Target, a retrotransposon gag domain-containing protein from Sesamum: MNYRTPAITEYNGTTDPVEHLAHFGNAALLHRYTDSIKCRVFVTTFARAAQQWFNQLPARAIGSFQEFRSLFLYQFASSRKLRKTELSLFVVRQKDNEPLKEYLQRFNADALEVPSATQEVKVSAFTQGLLDGDFFKSLAKKPVSKFDVLLARAAKYINMEDAQQERRKVEGKRGRTRRKKPPLRSPRLNSRKGKLPIRG

Starting design, an 86-residue minibinder: GIRDQIEALRRMIRYYRNSNPGLARLLRKQVRKLERWMEENGTDSITPDDFFDLIEEVLEESDPTEEDYQIFMQGMMAIINEFFGQ

This is the structural model for those sequences.
């Protein structure tokens, strides 16, 4: 059976290699390429630095398309320039112990790279990435449809978190004596964050 | 790890189940493939190659429209880009 080469953009070594593999995977599926045909056809998509790299491989470097894909990704990893899409926003989540302000800053930085993302996608992705806390519960009780509205409400919860964090620092400082004492146990120190010496 | 990948996929599914059921169906198939992978291999780790093999299985089983294929692959690339630089 004869195979046909896919009609996809050549890979020159400078664009996102993961995106190129995804495009090739579609063509391979549509044409039902076997493993050996995948390898041969994948090479036909190479130009410039990618073709030079392939030409330098040892004759037995590639035993399967899985191995070829791995070598390709490894070689061109530095060309992984993430062109973010609206789907990229759903991989952003608030980390354990990450303040709401820092999560919002990270999310918004990614969202700026996706000008095509709708307000509704931004609201959904941000909300679903939140930890189960007061702001998440606020959004669940009174949903918003616009990200600008979400940001305005978030400011209130950021201020509340900052105030709570300051209380914990003050409580930790009050729990330390003004002089170093060697008690077996310090009263009521916040051991998670109370490293600052205090005169409580 | 694979659990974090699955949770990201579930966030996508939660948004798209009403607005693009075809995409949501493909994403659910990928979640099931990842869950089976973890169970069969006893690990929370998967290589990009093995992740792509699961994608190929989903696509072969589903025969999606070109539009659904492109959007699904955008979602798969978001997972690959986020989680294979760890």

The site is largely helical. Binder helix 1 lies against a hydrophobic patch formed by target Leu87, Phe90 and Val91, with Glu86 and Gln128 at its edges. Binder helix 4 meets target Val18 and the stretch from Leu82 to Val91, while helix 3 faces the target helix carrying Gln66 and Arg69. All structures and binding outcomes here are computed rather than measured. Each mutant is built on, and compared with, the working design, meaning the best sequence up to that point.

## Mutant 1: A8Q

The binder is modified through A8Q, and its predicted affinity falls sharply. Ala8, in binder helix 1, rests against target Val91. The mutant cannot be placed reliably on the target, so its contacts are unknown, but glutamine may be too large for the space a methyl group fills. Ala8 stays.

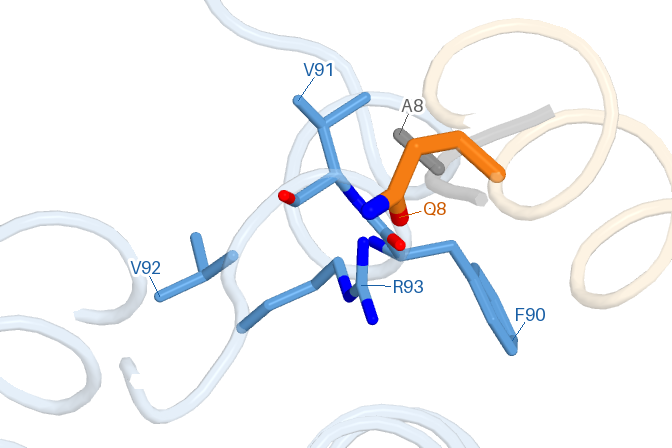
A8Q beside target Phe90, Val91 and Arg93, with the old side chain in gray, the new one in orange and target residues in blue. In every panel, a dashed line is a polar contact in that particular model; only those that persist from model to model count as bonds in the text.

## Mutant 2: I71M

Under I71M, interaction with the target is predicted to be strongly favoured. Ile71, in binder helix 4, only grazes target Leu87, whereas methionine packs against it, and binder Gln74 gains contact with the same leucine. The longer, unbranched side chain probably reaches hydrophobic surface that isoleucine cannot. This mutant becomes the working design.

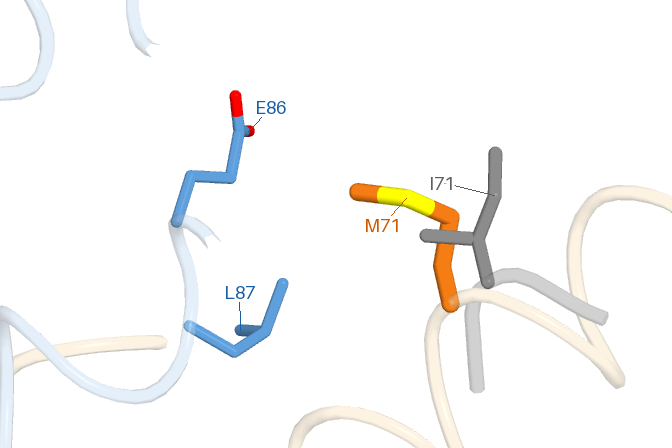
I71M with target Glu86 and Leu87.

## Mutant 3: R11D

The computed effect of R11D is reduced target engagement. Arg11, in binder helix 1, hydrogen-bonds to the backbone of target Phe90. Aspartate keeps the contacts with target Gln128 and forms a salt bridge with Arg93, but the Phe90 bond disappears, as does the packing of binder Tyr16 on that residue. The new charge pair apparently cannot repay these losses, and Arg11 is retained.

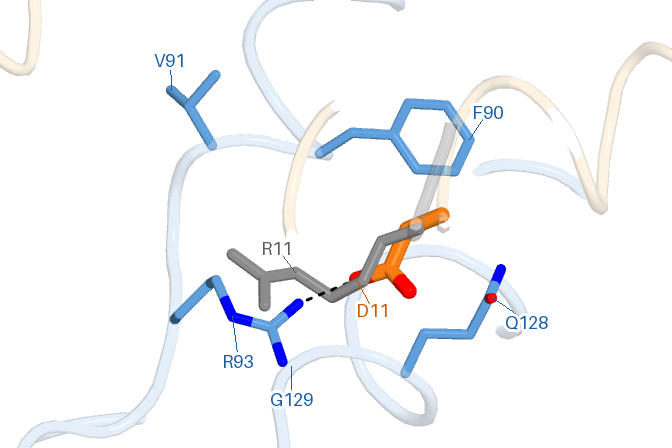
R11D among target Phe90, Arg93 and Gln128.

## Mutant 4: Y69R+A78H

The binder bearing Y69R+A78H is predicted to underperform the working design by a wide margin. In binder helix 4, Tyr69 hydrogen-bonds to the target backbone at Ala22 and Asn26, while arginine finds no lasting partner. Binder Ala78 touches target Ser88; histidine also reaches Leu82, Lys84 and Leu87 and bonds to Thr85. The binder shifts, however, losing contacts with target Arg69, Arg80 and Leu87. The bulkier histidine may displace it, although the swaps cannot be judged separately. Neither is kept.

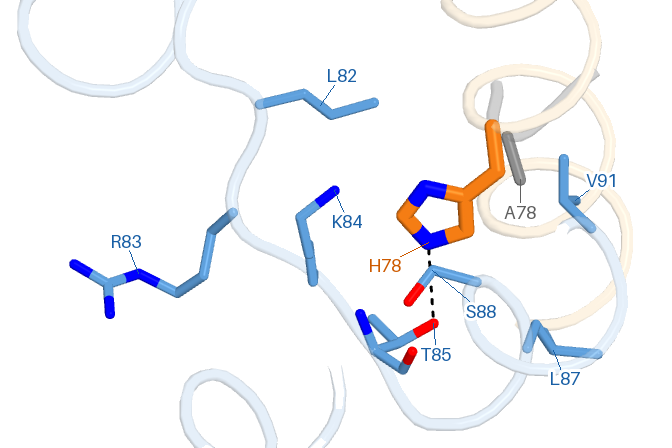
A78H with target Leu82, Lys84, Thr85, Leu87 and Ser88, the two designs superimposed.

## Mutant 5: D49S+Y69S

The modelled grip of the D49S+Y69S mutant tightens. In binder helix 3, Ser49 gives up the aspartate's salt bridge with target Arg69, but hydrogen-bonds to Arg69, Ser70 and the Gln66 backbone and sits against Ser70. Binder Ser69 replaces the tyrosine's contacts with a hydrogen bond to target Asn26. Elsewhere, binder Asp50 and Ile80 gain contacts with target Gln66 and Val18, respectively. Small polar groups may let the helices settle closer, though neither swap can be credited alone. Both join Met71 in the working design.

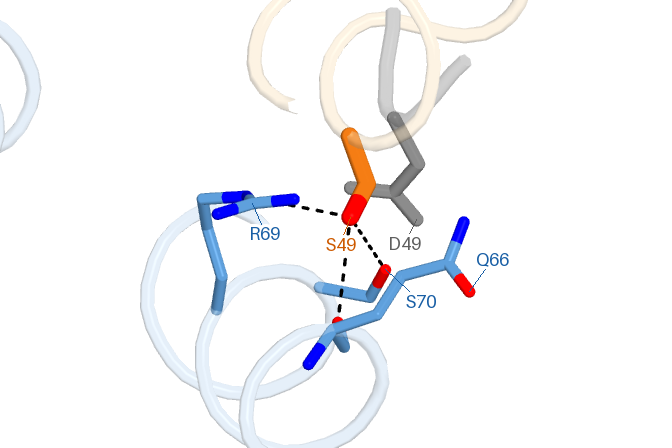
D49S with target Gln66, Arg69 and Ser70.

## Mutant 6: A8W+Y15F

Following A8W+Y15F, the complex is expected to be far less stable. In binder helix 1, Ala8 meets target Val91, and Tyr15 lies against target Phe90, Glu120, Val121 and Ser124. No dependable arrangement emerges for the mutant. Crowding by tryptophan would agree with A8Q, but removal of the tyrosine hydroxyl may also matter. Both swaps are dropped.

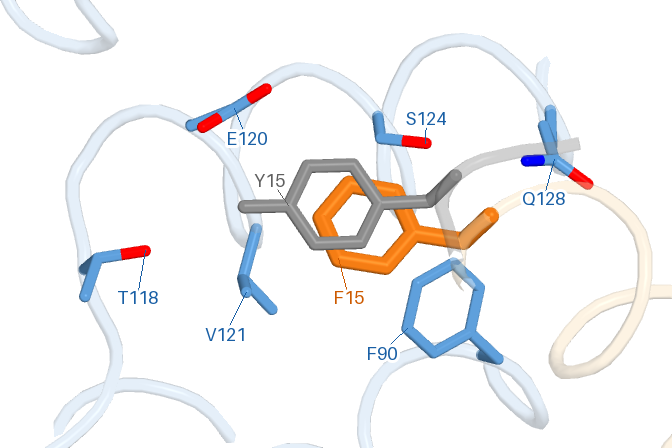
Y15F among target Phe90, Glu120, Val121 and Ser124.

## Mutant 7: M77N

With M77N in the binder, predicted affinity falls. Met77, in binder helix 4, packs against target Glu19 and Ala22, while asparagine merely brushes Val18 and Glu19. Binder Phe52 also loses target Leu73, and binder Ser69 its bond to target Asn26. A short amide seems a poor substitute for methionine's nonpolar reach, and Met77 remains.

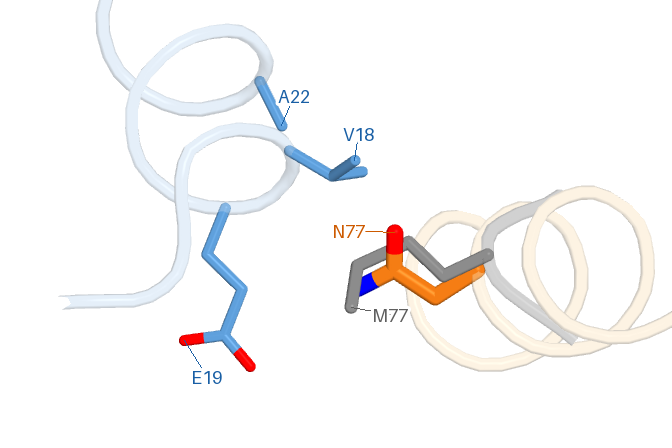
M77N with target Val18, Glu19 and Ala22.

## Mutant 8: L59W+I79M

Under L59W+I79M, the modelled interaction is disfavoured. Leu59, in binder helix 3, scarcely reaches the target, whereas tryptophan lies against target Gly25, Asn26 and Leu29. Position 79, in binder helix 4, only skims target Val91 with either side chain. Binder Gln74 loses target Leu87, which may outweigh the added surface, but the responsible swap is unresolved. The working design is unchanged.

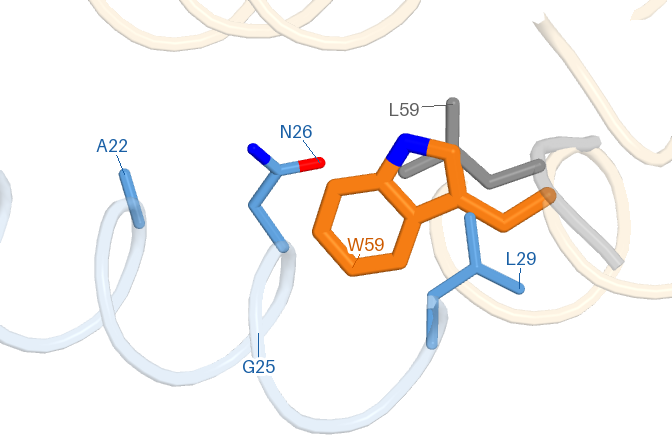
L59W with target Gly25, Asn26 and Leu29.

## Mutant 9: Q74S

The predicted effect of Q74S is greatly reduced engagement. Gln74, in binder helix 4, spans target Thr85 and Leu87. Serine adds a hydrogen bond to Thr85 but no longer reaches Leu87. Binder Ser49 also loses some contacts, and binder Met77 replaces Ile80 against target Val18. Covering the leucine appears to matter more than the extra bond, and Gln74 stays.

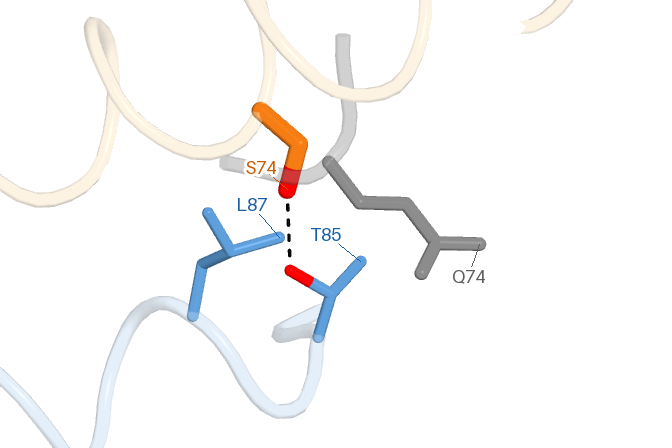
Q74S with target Thr85 and Leu87.

## Mutant 10: D53Y

The binder bearing D53Y underperforms the working design in the predictions. Asp53, in binder helix 3, forms a salt bridge with target Arg69 and a hydrogen bond to Gln66. Tyrosine keeps only the packing against Gln66, and binder Ser49 and Asp50 lose hydrogen bonds too. The carboxylate probably steadies this polar network and is retained.

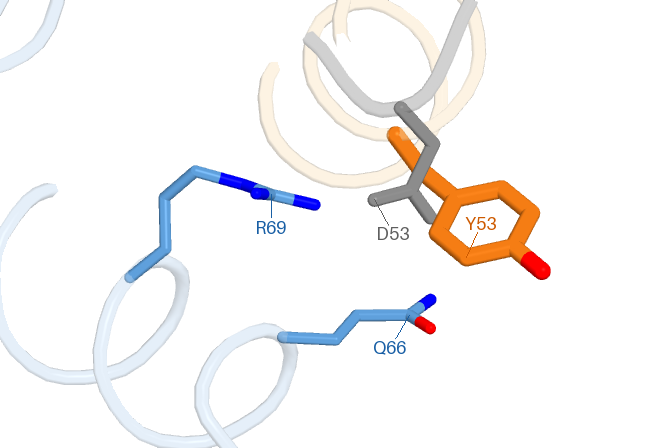
D53Y with target Gln66 and Arg69.

## Mutant 11: Y16L

The computed grip of the Y16L mutant loosens markedly. Tyr16, in binder helix 1, hydrogen-bonds to target Glu86 and covers Leu87 and Phe90. Leucine makes only glancing contact with Leu87, which binder Gln74 also releases. Hydrophobicity alone seems insufficient without the tyrosine's ring and hydroxyl, so the swap is discarded.

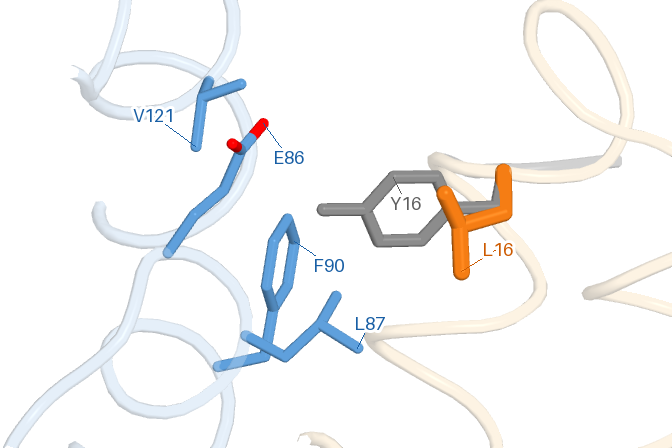
Y16L with target Glu86, Leu87 and Phe90.

## Mutant 12: M12R

Following M12R, the complex is predicted to be much less stable. Met12, in binder helix 1, nestles against target Leu87 and Phe90. The mutant's placement is too uncertain to assign contacts, but burying a charge against these nonpolar residues would plausibly be costly. Met12 is kept.

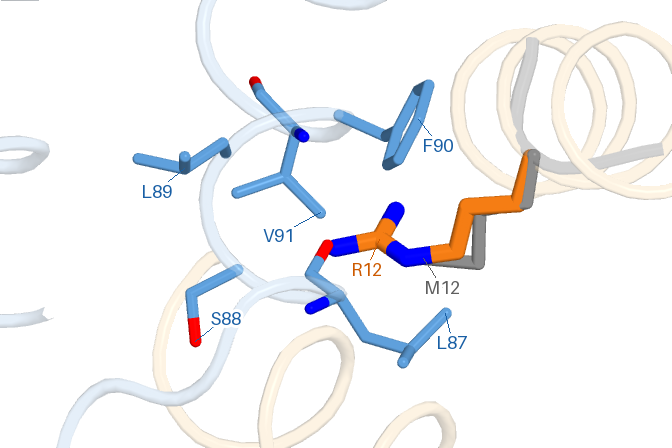
M12R with target Leu87, Phe90 and Val91, the two designs superimposed.

## Mutant 13: P48K

When the binder is modified through P48K, its computed affinity falls steeply. Pro48, in binder helix 3, hardly contacts target Leu73, and lysine has no consistent partner. The binder nevertheless moves, and its Ser49 loses hydrogen bonds to target Gln66, Arg69 and Ser70. Proline's rigid backbone may position this neighbour, and it stays in the working design.

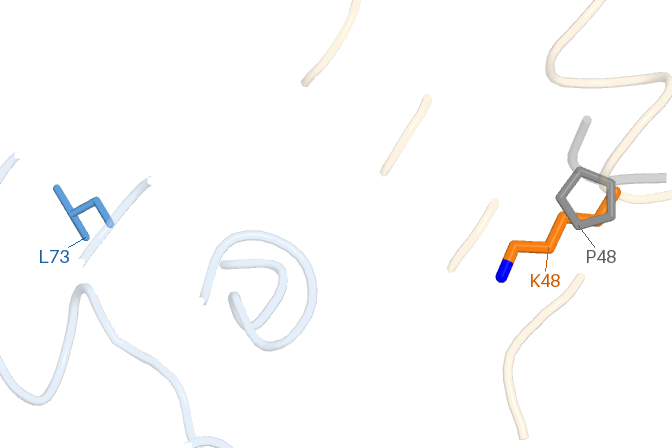
P48K with target Leu73.

## Mutant 14: D50H

Under D50H, the interaction is expected to be essentially unaffected. In binder helix 3, histidine preserves the hydrogen bond from Asp50 to target Gln66 and adds packing there, as does binder Ser49. Meanwhile, binder Asp53 loses its bond to that glutamine, and binder Phe52 leaves target Leu73. Gains and losses appear to cancel, and Asp50 is carried forward.

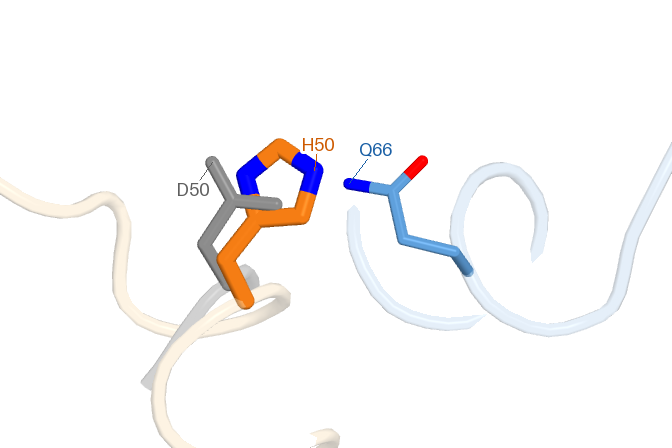
D50H with target Gln66.

## Mutant 15: A8K+E56P

The modelled effect of A8K+E56P is a large drop in engagement. Binder Lys8 still touches target Val91, but proline removes the salt bridges from Glu56, in binder helix 3, to target Lys38 and Arg69. The binder shifts and its Ser49 loses hydrogen bonds. Lost charge pairing, a distorted helix and bulk at position 8 could each contribute. Neither swap is adopted.

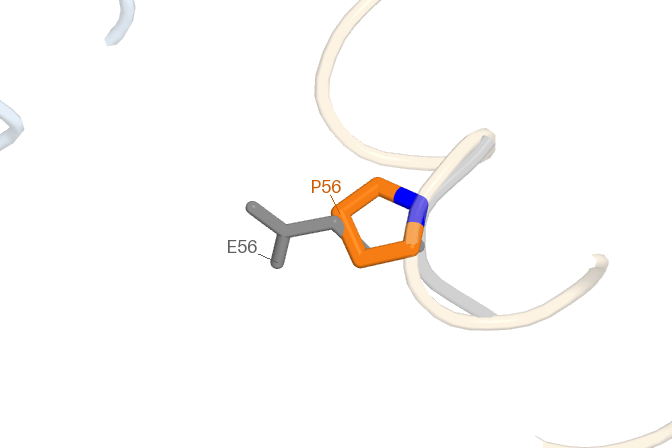
E56P with the two designs superimposed and no target residue near enough to be drawn.

## Mutant 16: Q74D+N81Q

The binder bearing Q74D+N81Q is predicted to underperform the working design. In binder helix 4, Asp74 retains the glutamine's contacts with target Thr85 and Leu87. Binder Asn81 bonds to target Arg80 and leans on Leu82, whereas Gln81 only skirts that loop. Either the looser loop contact or a charge beside target Leu87 could be responsible, and both swaps are set aside.

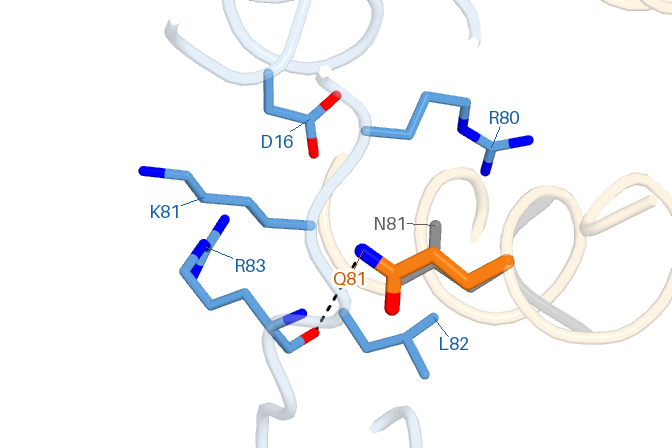
N81Q with target Asp16 and the stretch from Arg80 to Arg83.

## Mutant 17: M73V

The predicted grip of the M73V mutant loosens. Met73, in binder helix 4, presses on target Ala22, which valine scarcely reaches. Binder Ser49 and Asp53 also lose packing against target Ser70 and Gln66, respectively. Valine is probably too short here, and is also less suited to a helix. Met73 remains.

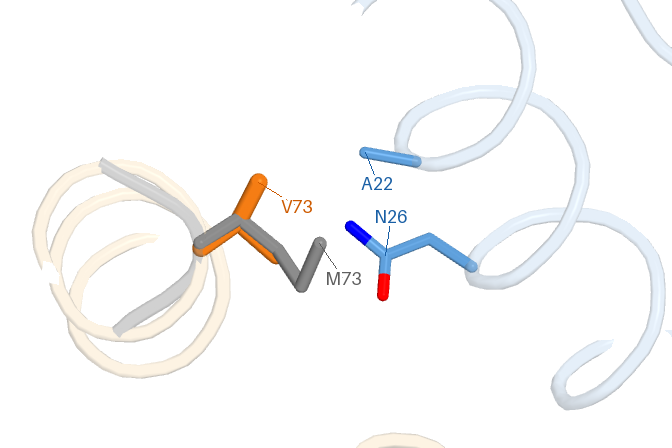
M73V with target Ala22 and Asn26.

## Mutant 18: R11A

Following R11A, the computed complex is less stable. Binder Ala11 still contacts target Phe90 and Gln128, but lacks the arginine's packing against target Arg93 and its hydrogen bond to the Phe90 backbone. R11D removes the same bond, suggesting that this position benefits from a long hydrogen-bond donor. Arg11 is kept.

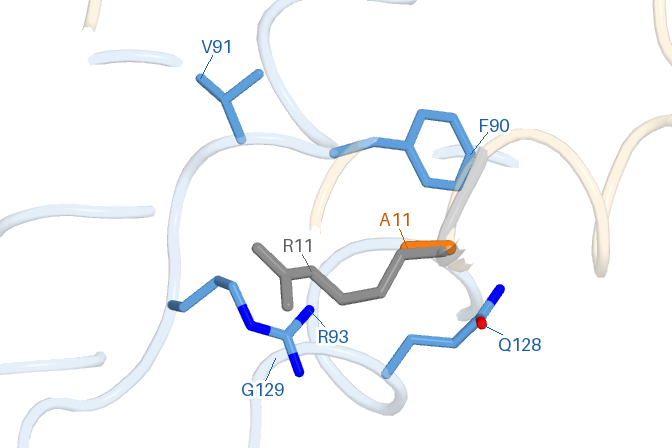
R11A among target Phe90, Arg93 and Gln128.

## Final design and target preferences

The best design overall is mutant 5, which carries D49S+Y69S+I71M relative to the start. It is predicted to bind far better than the starting design, and its interface is modelled with confidence.

Final sequence: GIRDQIEALRRMIRYYRNSNPGLARLLRKQVRKLERWMEENGTDSITPSDFFDLIEEVLEESDPTEEDSQMFMQGMMAIINEFFGQ

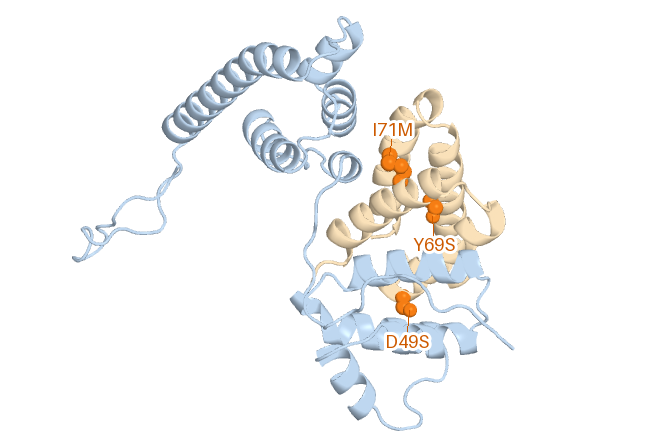
The whole final complex, with the target in pale blue, the binder in pale orange and side chains that differ from the start as orange spheres.

The predictions favour thorough coverage of target Leu87 and Phe90 by long or aromatic side chains: binder Met12, Tyr15, Tyr16, Met71 and Gln74. Beside these, they favour a small binder Ala8 against target Val91, and binder Arg11 as a donor to the target backbone. Binder Met73 and Met77 supply flexible nonpolar reach around target Ala22.

On the polar side, the predictions favour binder Ser49 and the acidic Asp53 and Glu56, which between them engage target Lys38, Gln66, Arg69 and Ser70. Binder Pro48 appears to support this network, while position 50 accepts aspartate or histidine. Binder Ser69, Ala78 and Asn81 are also preferred, although the evidence for these, as for Tyr15, Ser49 and Glu56, comes only from paired swaps.

The changes to avoid, by these predictions, are bulk at binder position 8, a positive charge at 12, replacement of Pro48, removal of the acids facing target Arg69, and shorter side chains at binder positions 11, 16, 73, 74 and 77. Added contacts at one position are no assurance of better predicted binding when contacts with target Leu87 or Phe90 are lost in exchange.